Student: The target is a YaaR family protein from Bacillota: MKIREVGSGHSGAIPAKGPDEKGDKPRVDTGAFRDNLVKANYERHEERIAALMQEIEKQGERLTQSLNLKDLQAFKRSVRDFMDEAVEGMLKYSKDSVLDRRGRHRIYVIVKKINRNLEELTEKMRSDQRDRLDILKKVDSIKGLLVDLYT

The starting minibinder is: NDEEDLEEELLDLLDDYDKLWDRMVVIAFILAEGGSEESIRRIIKRFKKEFKRYEKEIEKVLRELERRRRKKKKKR

A model of the two together, with the target as the first chain:
Amino acid sequence: MKIREVGSGHSGAIPAKGPDEKGDKPRVDTGAFRDNLVKANYERHEERIAALMQEIEKQGERLTQSLNLKDLQAFKRSVRDFMDEAVEGMLKYSKDSVLDRRGRHRIYVIVKKINRNLEELTEKMRSDQRDRLDILKKVDSIKGLLVDLYT
Amino acid sequence: NDEEDLEEELLDLLDDYDKLWDRMVVIAFILAEGGSEESIRRIIKRFKKEFKRYEKEIEKVLRELERRRRKKKKKR
């Protein structure tokens, strides 16, 4: 049994402002309007995530074929654009356990892994002999981590 | 040579970008431990301004690399 002790003079700072049982509720449509707005924004977020993943696929293939620094920069940018959208969406649209400590730690670990792999990709491009298979493997590893991040 | 120097500068800018991004993630995570969603978004927004500066510099180096490669192709 839980016992609520109010031994210390705890005074309600704000009088109960019209506990609103039923009165003329602020329009249910006001709540429905906000729910529809949130849903529309989430659907746009999902569309942006899908488009960003397609861009990552395209830029990763382009980098793997060209092995040049312009395509390296474009690939890294596409990955970061995806992570920005994914993390923002987790902060904005997750409802219950979005930022409990375990969820935040998981996101942090995956994001750090992705960043480390991007640094390693850059180092592989710094080498005089750019190994296409090595670059492909790293690009694929990054894509796998991005899937892990979002799901 | 000049092209190799620009490529090295680009690689260094990309590395610096990664380090800045890593710092943003660490700070956002610390704020998430005791801060609000709003604090996290504000930090990310501030770092986006710094990222835009790096992006402009990276684009500038890429354009200069392209320019020098075109001049080299015109021989002499």

Where do they meet?

Tutor: The binder's two helices lie against a helical face of the target, rich in lysine and arginine, with hydrophobic spots such as L69, M83 and V111. Every structure and binding change here comes from a prediction model, with nothing measured in the lab. Edited positions are always the binder's, and the partners they touch are the target's. We compare each variant with the reference, the best design so far.

Student: Take V to I at position 25, where valine rests against Y108 and V111. Is this variant predicted to be the better binder?

Tutor: No, predicted comparable. Isoleucine keeps both partners, so its extra carbon seems to fit without adding much.

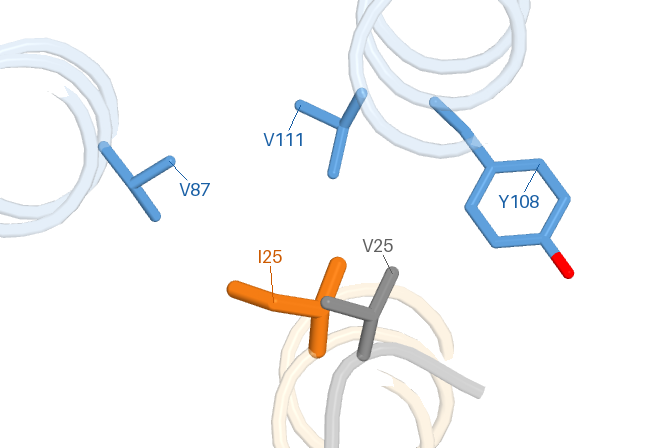
V to I at position 25 near target Y108 and V111, with the old side chain gray, the new one orange and target residues blue. In every panel, a dashed line is a polar contact in that particular model; only those that persist from model to model count as bonds in the text.

Student: L10 touches L69. Does L to W at position 10 reduce predicted affinity?

Tutor: Yes, it reduces it. Tryptophan keeps L69 and hydrogen-bonds to Q73, but binder D22 loses its salt bridge to K112, and binder F29 leaves H105 and Y108. The bulky ring may unsettle the far end of the helix.

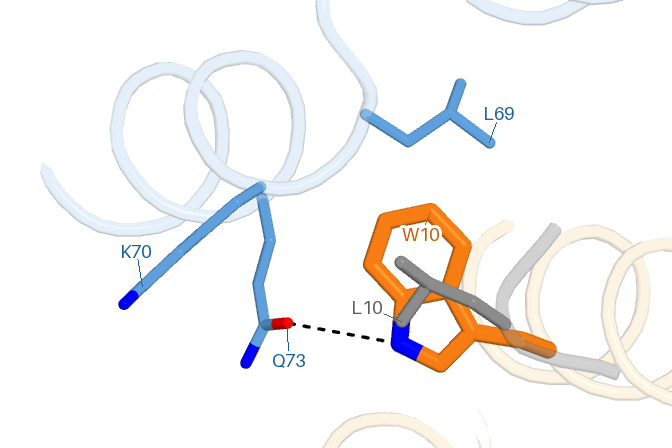
L to W at position 10, beside target L69 and Q73.

Student: Y17 lies against R80. D18 forms salt bridges with K76 and R80, makes a backbone hydrogen bond with N115 and sits by E119. Would Y to D at position 17 with D to T at position 18 improve our hit?

Tutor: No, a large predicted setback, with no reliable binding pose. Losing ring packing and salt bridges together may be the cause, but I can't divide the blame.

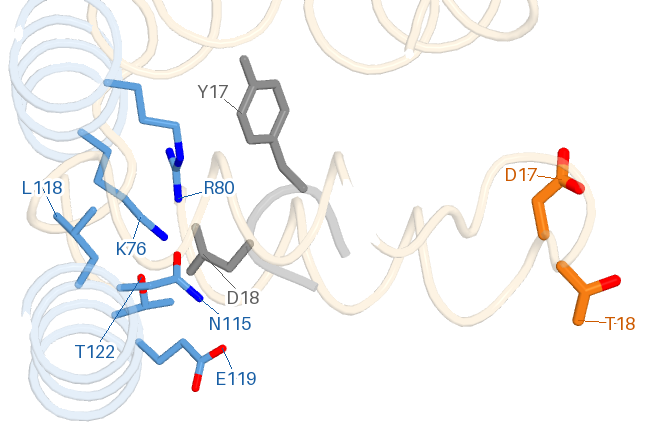
Y to D at position 17 and D to T at position 18, overlaid on the reference pose near target K76 and R80.

Student: Which way does affinity move with D to Y at position 18 alone, replacing that salt-bridging aspartate?

Tutor: Sharply downward in the prediction, and the binder's placement is uncertain. A large neutral ring probably suits this charged spot poorly.

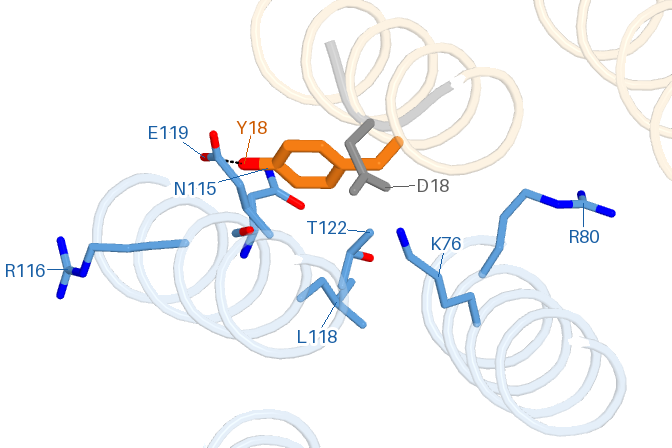
D to Y at position 18, among target K76, R80, N115 and E119.

Student: L14 nestles against L72 and Q73. Is L to K at position 14 harmful or helpful?

Tutor: Very harmful, the model predicts, and it finds no convincing complex. Lysine likely brings positive charge into a hydrophobic contact close to target K76.

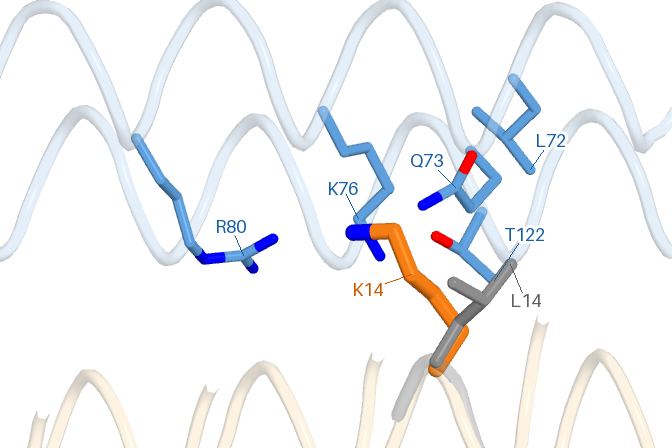
L to K at position 14, overlaid on the reference pose near target L72, Q73 and K76.

Student: E37 grazes L91, while R41 brushes E88, L91 and K92. Is E to V at position 37 with R to A at position 41 predicted to bind better?

Tutor: No, predicted comparable. Valine settles against L91 and L99, while alanine just skims L91. Binder F29 slips off H105 and Y108, so gains and losses may cancel.

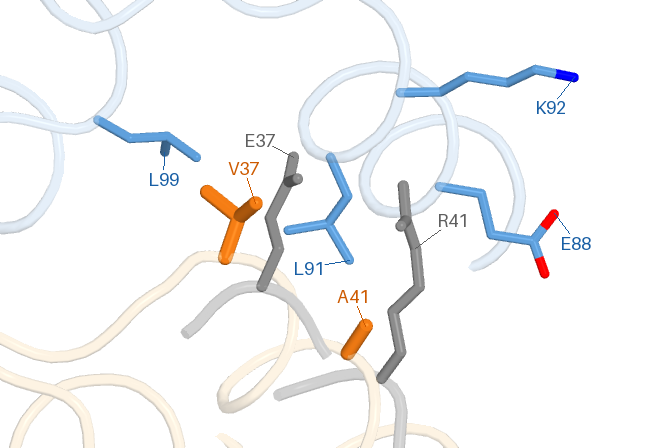
E to V at position 37 and R to A at position 41, near target E88, L91 and L99.

Student: Does D to E at position 18, the partner of K76 and R80, reduce predicted affinity?

Tutor: Yes, it does. Glutamate keeps the K76 bridge and touches L118, but loses R80 and N115. Charge alone seems insufficient; aspartate's shorter reach probably matters too.

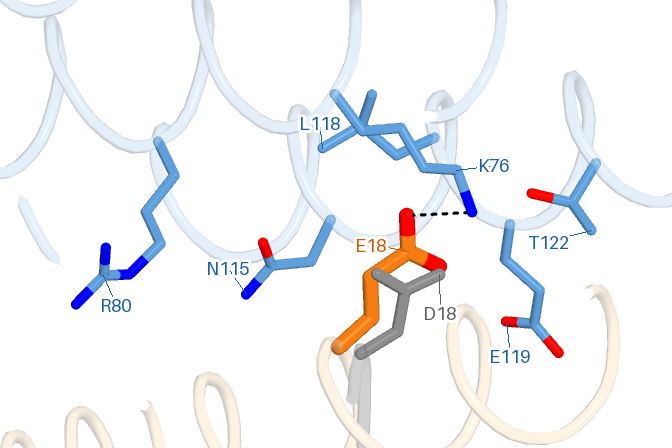
D to E at position 18, near target K76, R80 and L118.

Student: Would Y to H at position 17, the ring against R80, improve our hit?

Tutor: No, a predicted setback. Histidine still touches R80. Its smaller ring may offer less surface in this setting, though the contacts don't settle it.

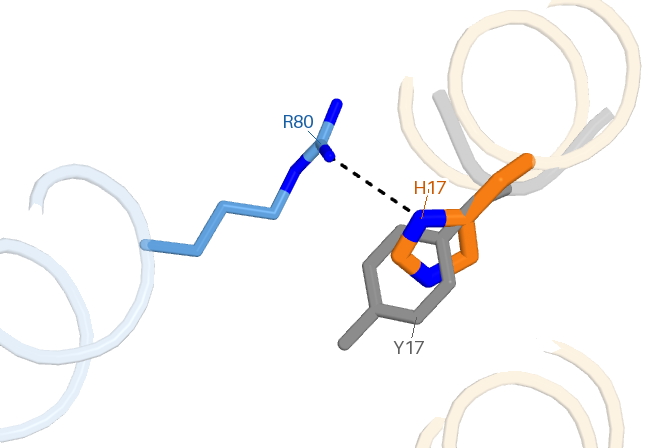
Y to H at position 17, beside target R80.

Student: V25 touches Y108 and V111, while binder K72 has no lasting partner. Where does affinity go with V to L at position 25 and K to E at position 72?

Tutor: It is predicted to stay put. Leucine keeps V111 but drops Y108, and glutamate finds no steady partner. Position 25 appears tolerant of similar aliphatic side chains.

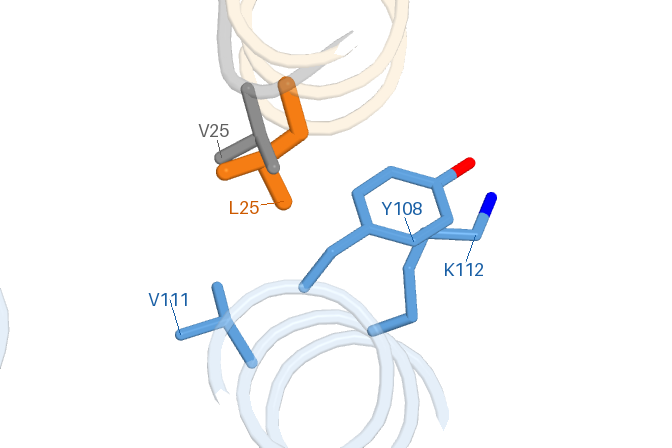
V to L at position 25, near target Y108 and V111.

Student: F29 lies against R104, H105 and Y108. Is F to Y at position 29 harmful or helpful?

Tutor: Helpful, by prediction, and this variant becomes the reference. The ring still meets H105 and Y108 and gains a hydrogen bond to H105. The added hydroxyl likely suits this partly polar patch.

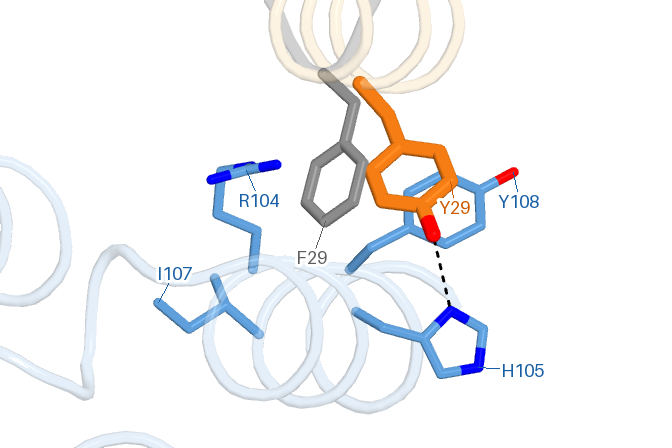
F to Y at position 29, near target R104, H105 and Y108.

Student: D12 forms a salt bridge with R126, and L62 leans on K70 and Q73. Is D to W at position 12 with L to E at position 62 predicted to bind better?

Tutor: No, predicted far worse, without a trustworthy pose. One edit removes a charge pair and the other a hydrophobic contact; either could be responsible.

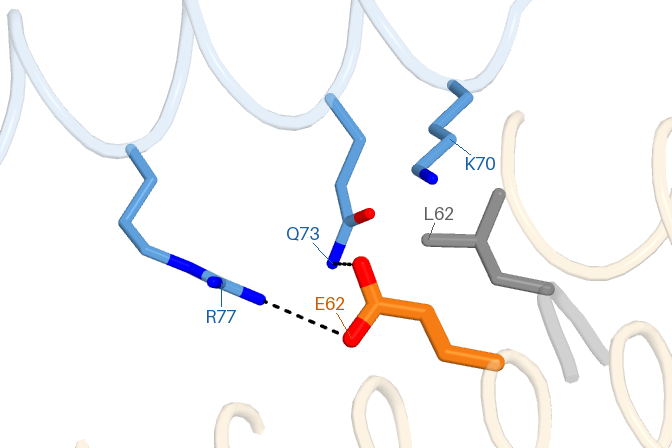
L to E at position 62, near target K70, Q73 and R77.

Student: E7 touches L69. Does E to K at position 7 reduce predicted affinity?

Tutor: Yes, it reduces it. Lysine makes no steady contact, the binder shifts, and its D18 loses R80. Positive charge may be unwelcome near target R130.

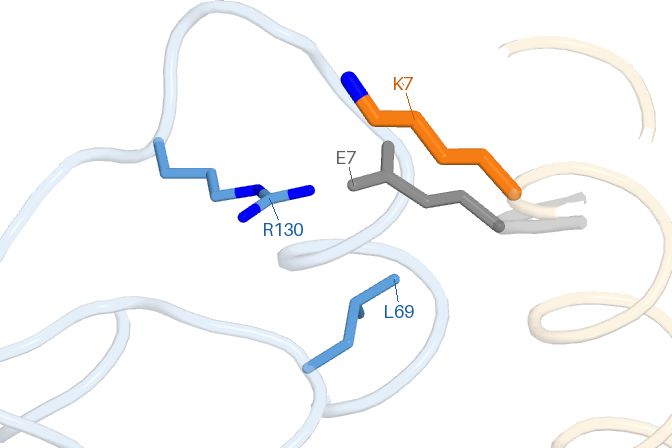
E to K at position 7, near target L69 and R130.

Student: Y17 meets R80, and L62 meets K70 and Q73. Would Y to H at position 17 with L to I at position 62 improve our hit?

Tutor: No, the prediction is a lateral change. Histidine now hydrogen-bonds to R80, and isoleucine keeps both partners. Histidine's earlier cost evidently depends on context, but both the second edit and the reference differ, so I can't credit isoleucine.

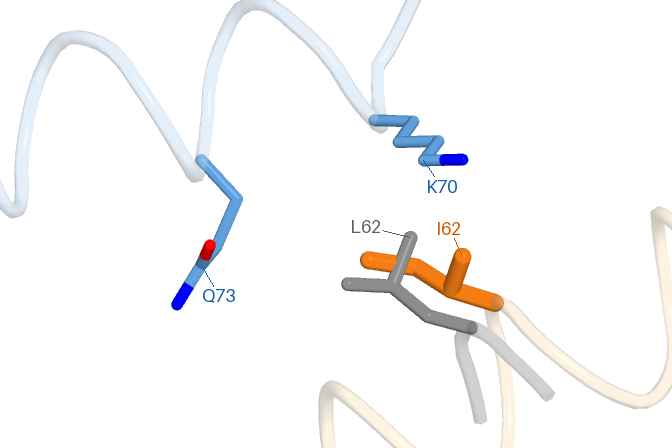
L to I at position 62, beside target K70 and Q73.

Student: Which way does affinity move with L to M at position 14, against L72 and Q73?

Tutor: Nowhere much, in the prediction. Methionine keeps both and reaches T122. A flexible hydrophobic chain can apparently stand in for leucine.

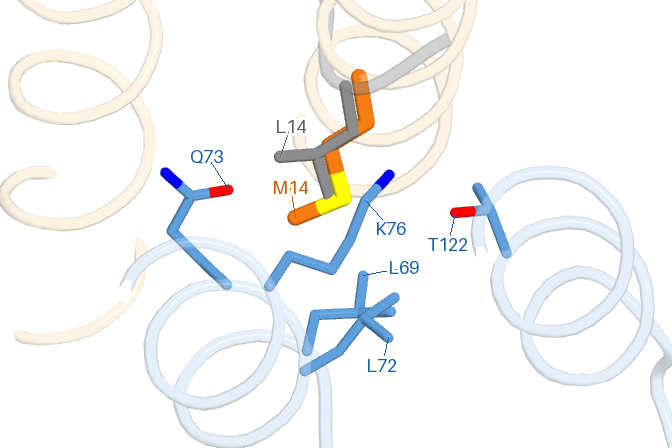
L to M at position 14, near target L72, Q73 and T122.

Student: Is L to I at position 14, in that same L72 and Q73 contact, harmful or helpful?

Tutor: Predicted harmful. Isoleucine loses both and touches K76 instead. It branches closer to the backbone than leucine, so shape seems to matter alongside hydrophobicity.

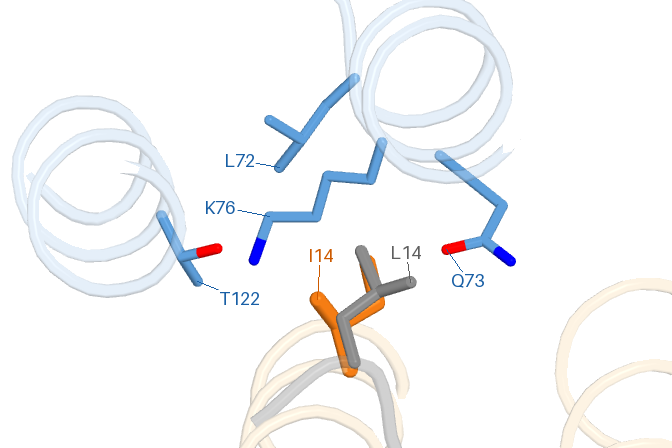
L to I at position 14, near target L72, Q73 and K76.

Student: E7 rests on L69, and E59 has no regular partner. Is E to W at position 7 with E to P at position 59 predicted to bind better?

Tutor: No, predicted worse. Tryptophan keeps L69 and proline stays out of contact, but the pose shifts, and binder E8 and D12 lose their bridges to R126. The ring's bulk, the lost charges or proline bending the second helix could each contribute.

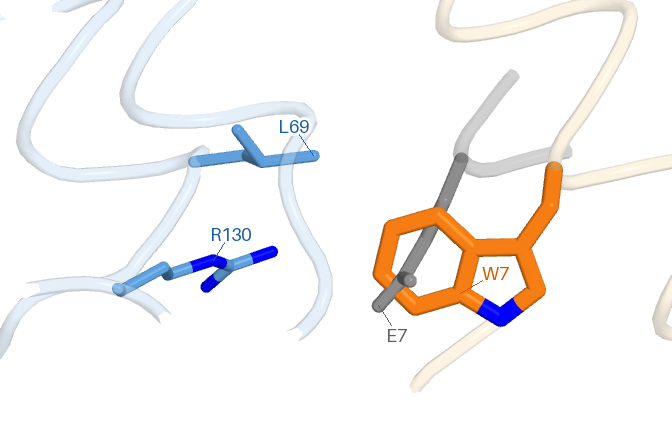
E to W at position 7, near target L69 and R130.

Student: D18 pairs with K76 and R80; Y29 hydrogen-bonds to H105 and lies against Y108. Does D to N at position 18 with Y to Q at position 29 reduce predicted affinity?

Tutor: Yes, it lowers it, and the binder shifts. Asparagine makes only a hydrogen bond to K76, and glutamine keeps just Y108. Both contacts look weakened, though their effects can't be separated.

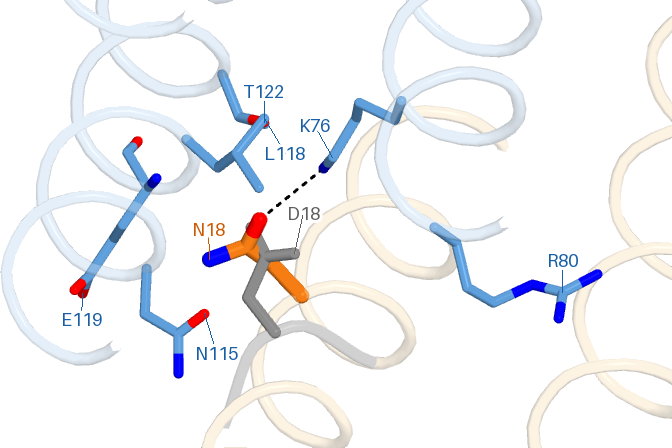
D to N at position 18, near target K76 and R80.

Student: Neither E37 nor K48 holds a steady contact in the reference. Would E to V at position 37 with K to F at position 48 improve our hit?

Tutor: Yes, a predicted improvement, and it becomes the reference. Phenylalanine lies against R80, M83 and D84, while valine only grazes L91. Binder Y17 and D18 give up R80, and Y17 moves against K76. The new ring plausibly helps by covering M83 and arginine's long side chain, but neither edit appears alone.

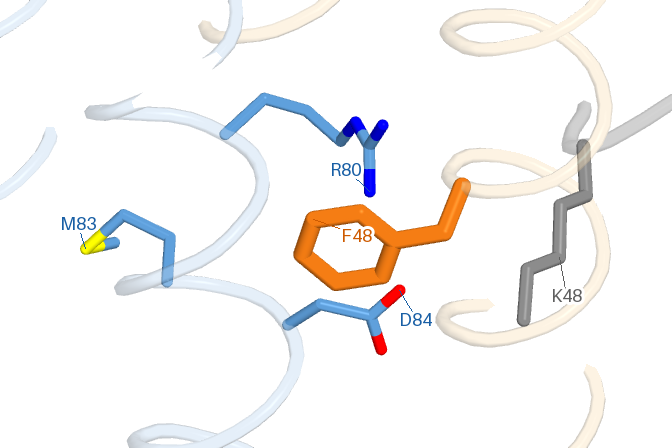
K to F at position 48, beside target R80, M83 and D84.

Student: Which design is best overall?

Tutor: That one, carrying Y29, V37 and F48. It is predicted to bind far better than the start, with a confidently modelled interface: NDEEDLEEELLDLLDDYDKLWDRMVVIAYILAEGGSVESIRRIIKRFFKEFKRYEKEIEKVLRELERRRRKKKKKR

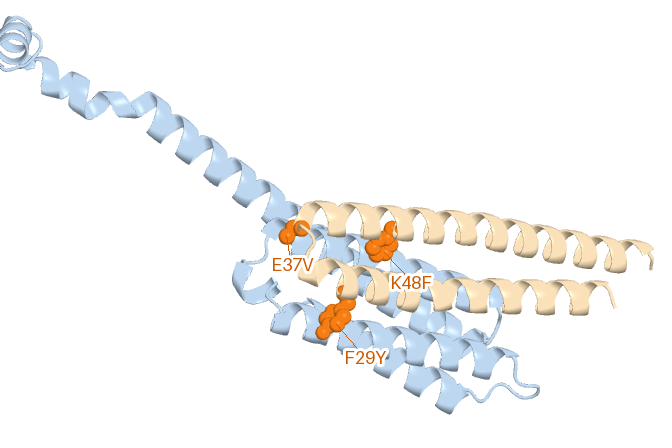
The final complex, with the target pale blue, the binder pale orange and side chains changed from the start as orange spheres.

Student: So what does this target want from a binder?

Tutor: Along the binder's first helix, the predictions favor leucine or methionine at 14, aspartate at 18 facing target K76, a modest aliphatic residue at 25, and tyrosine at 29 for target H105. Tyrosine is the safer choice at 17. Binder W21 against target M83, and E8 and D12 bridging to target R126, also belong to the interface, though none is edited alone. On the second helix, they favor phenylalanine at 48 together with valine at 37, and accommodate leucine or isoleucine at 62.

They disfavor lysine at 7 or 14, tryptophan at 10, isoleucine at 14, and a longer or uncharged residue at 18. Overall, they favor well-placed acids for this basic face, with rings and hydrophobic side chains shaped to fit its patches.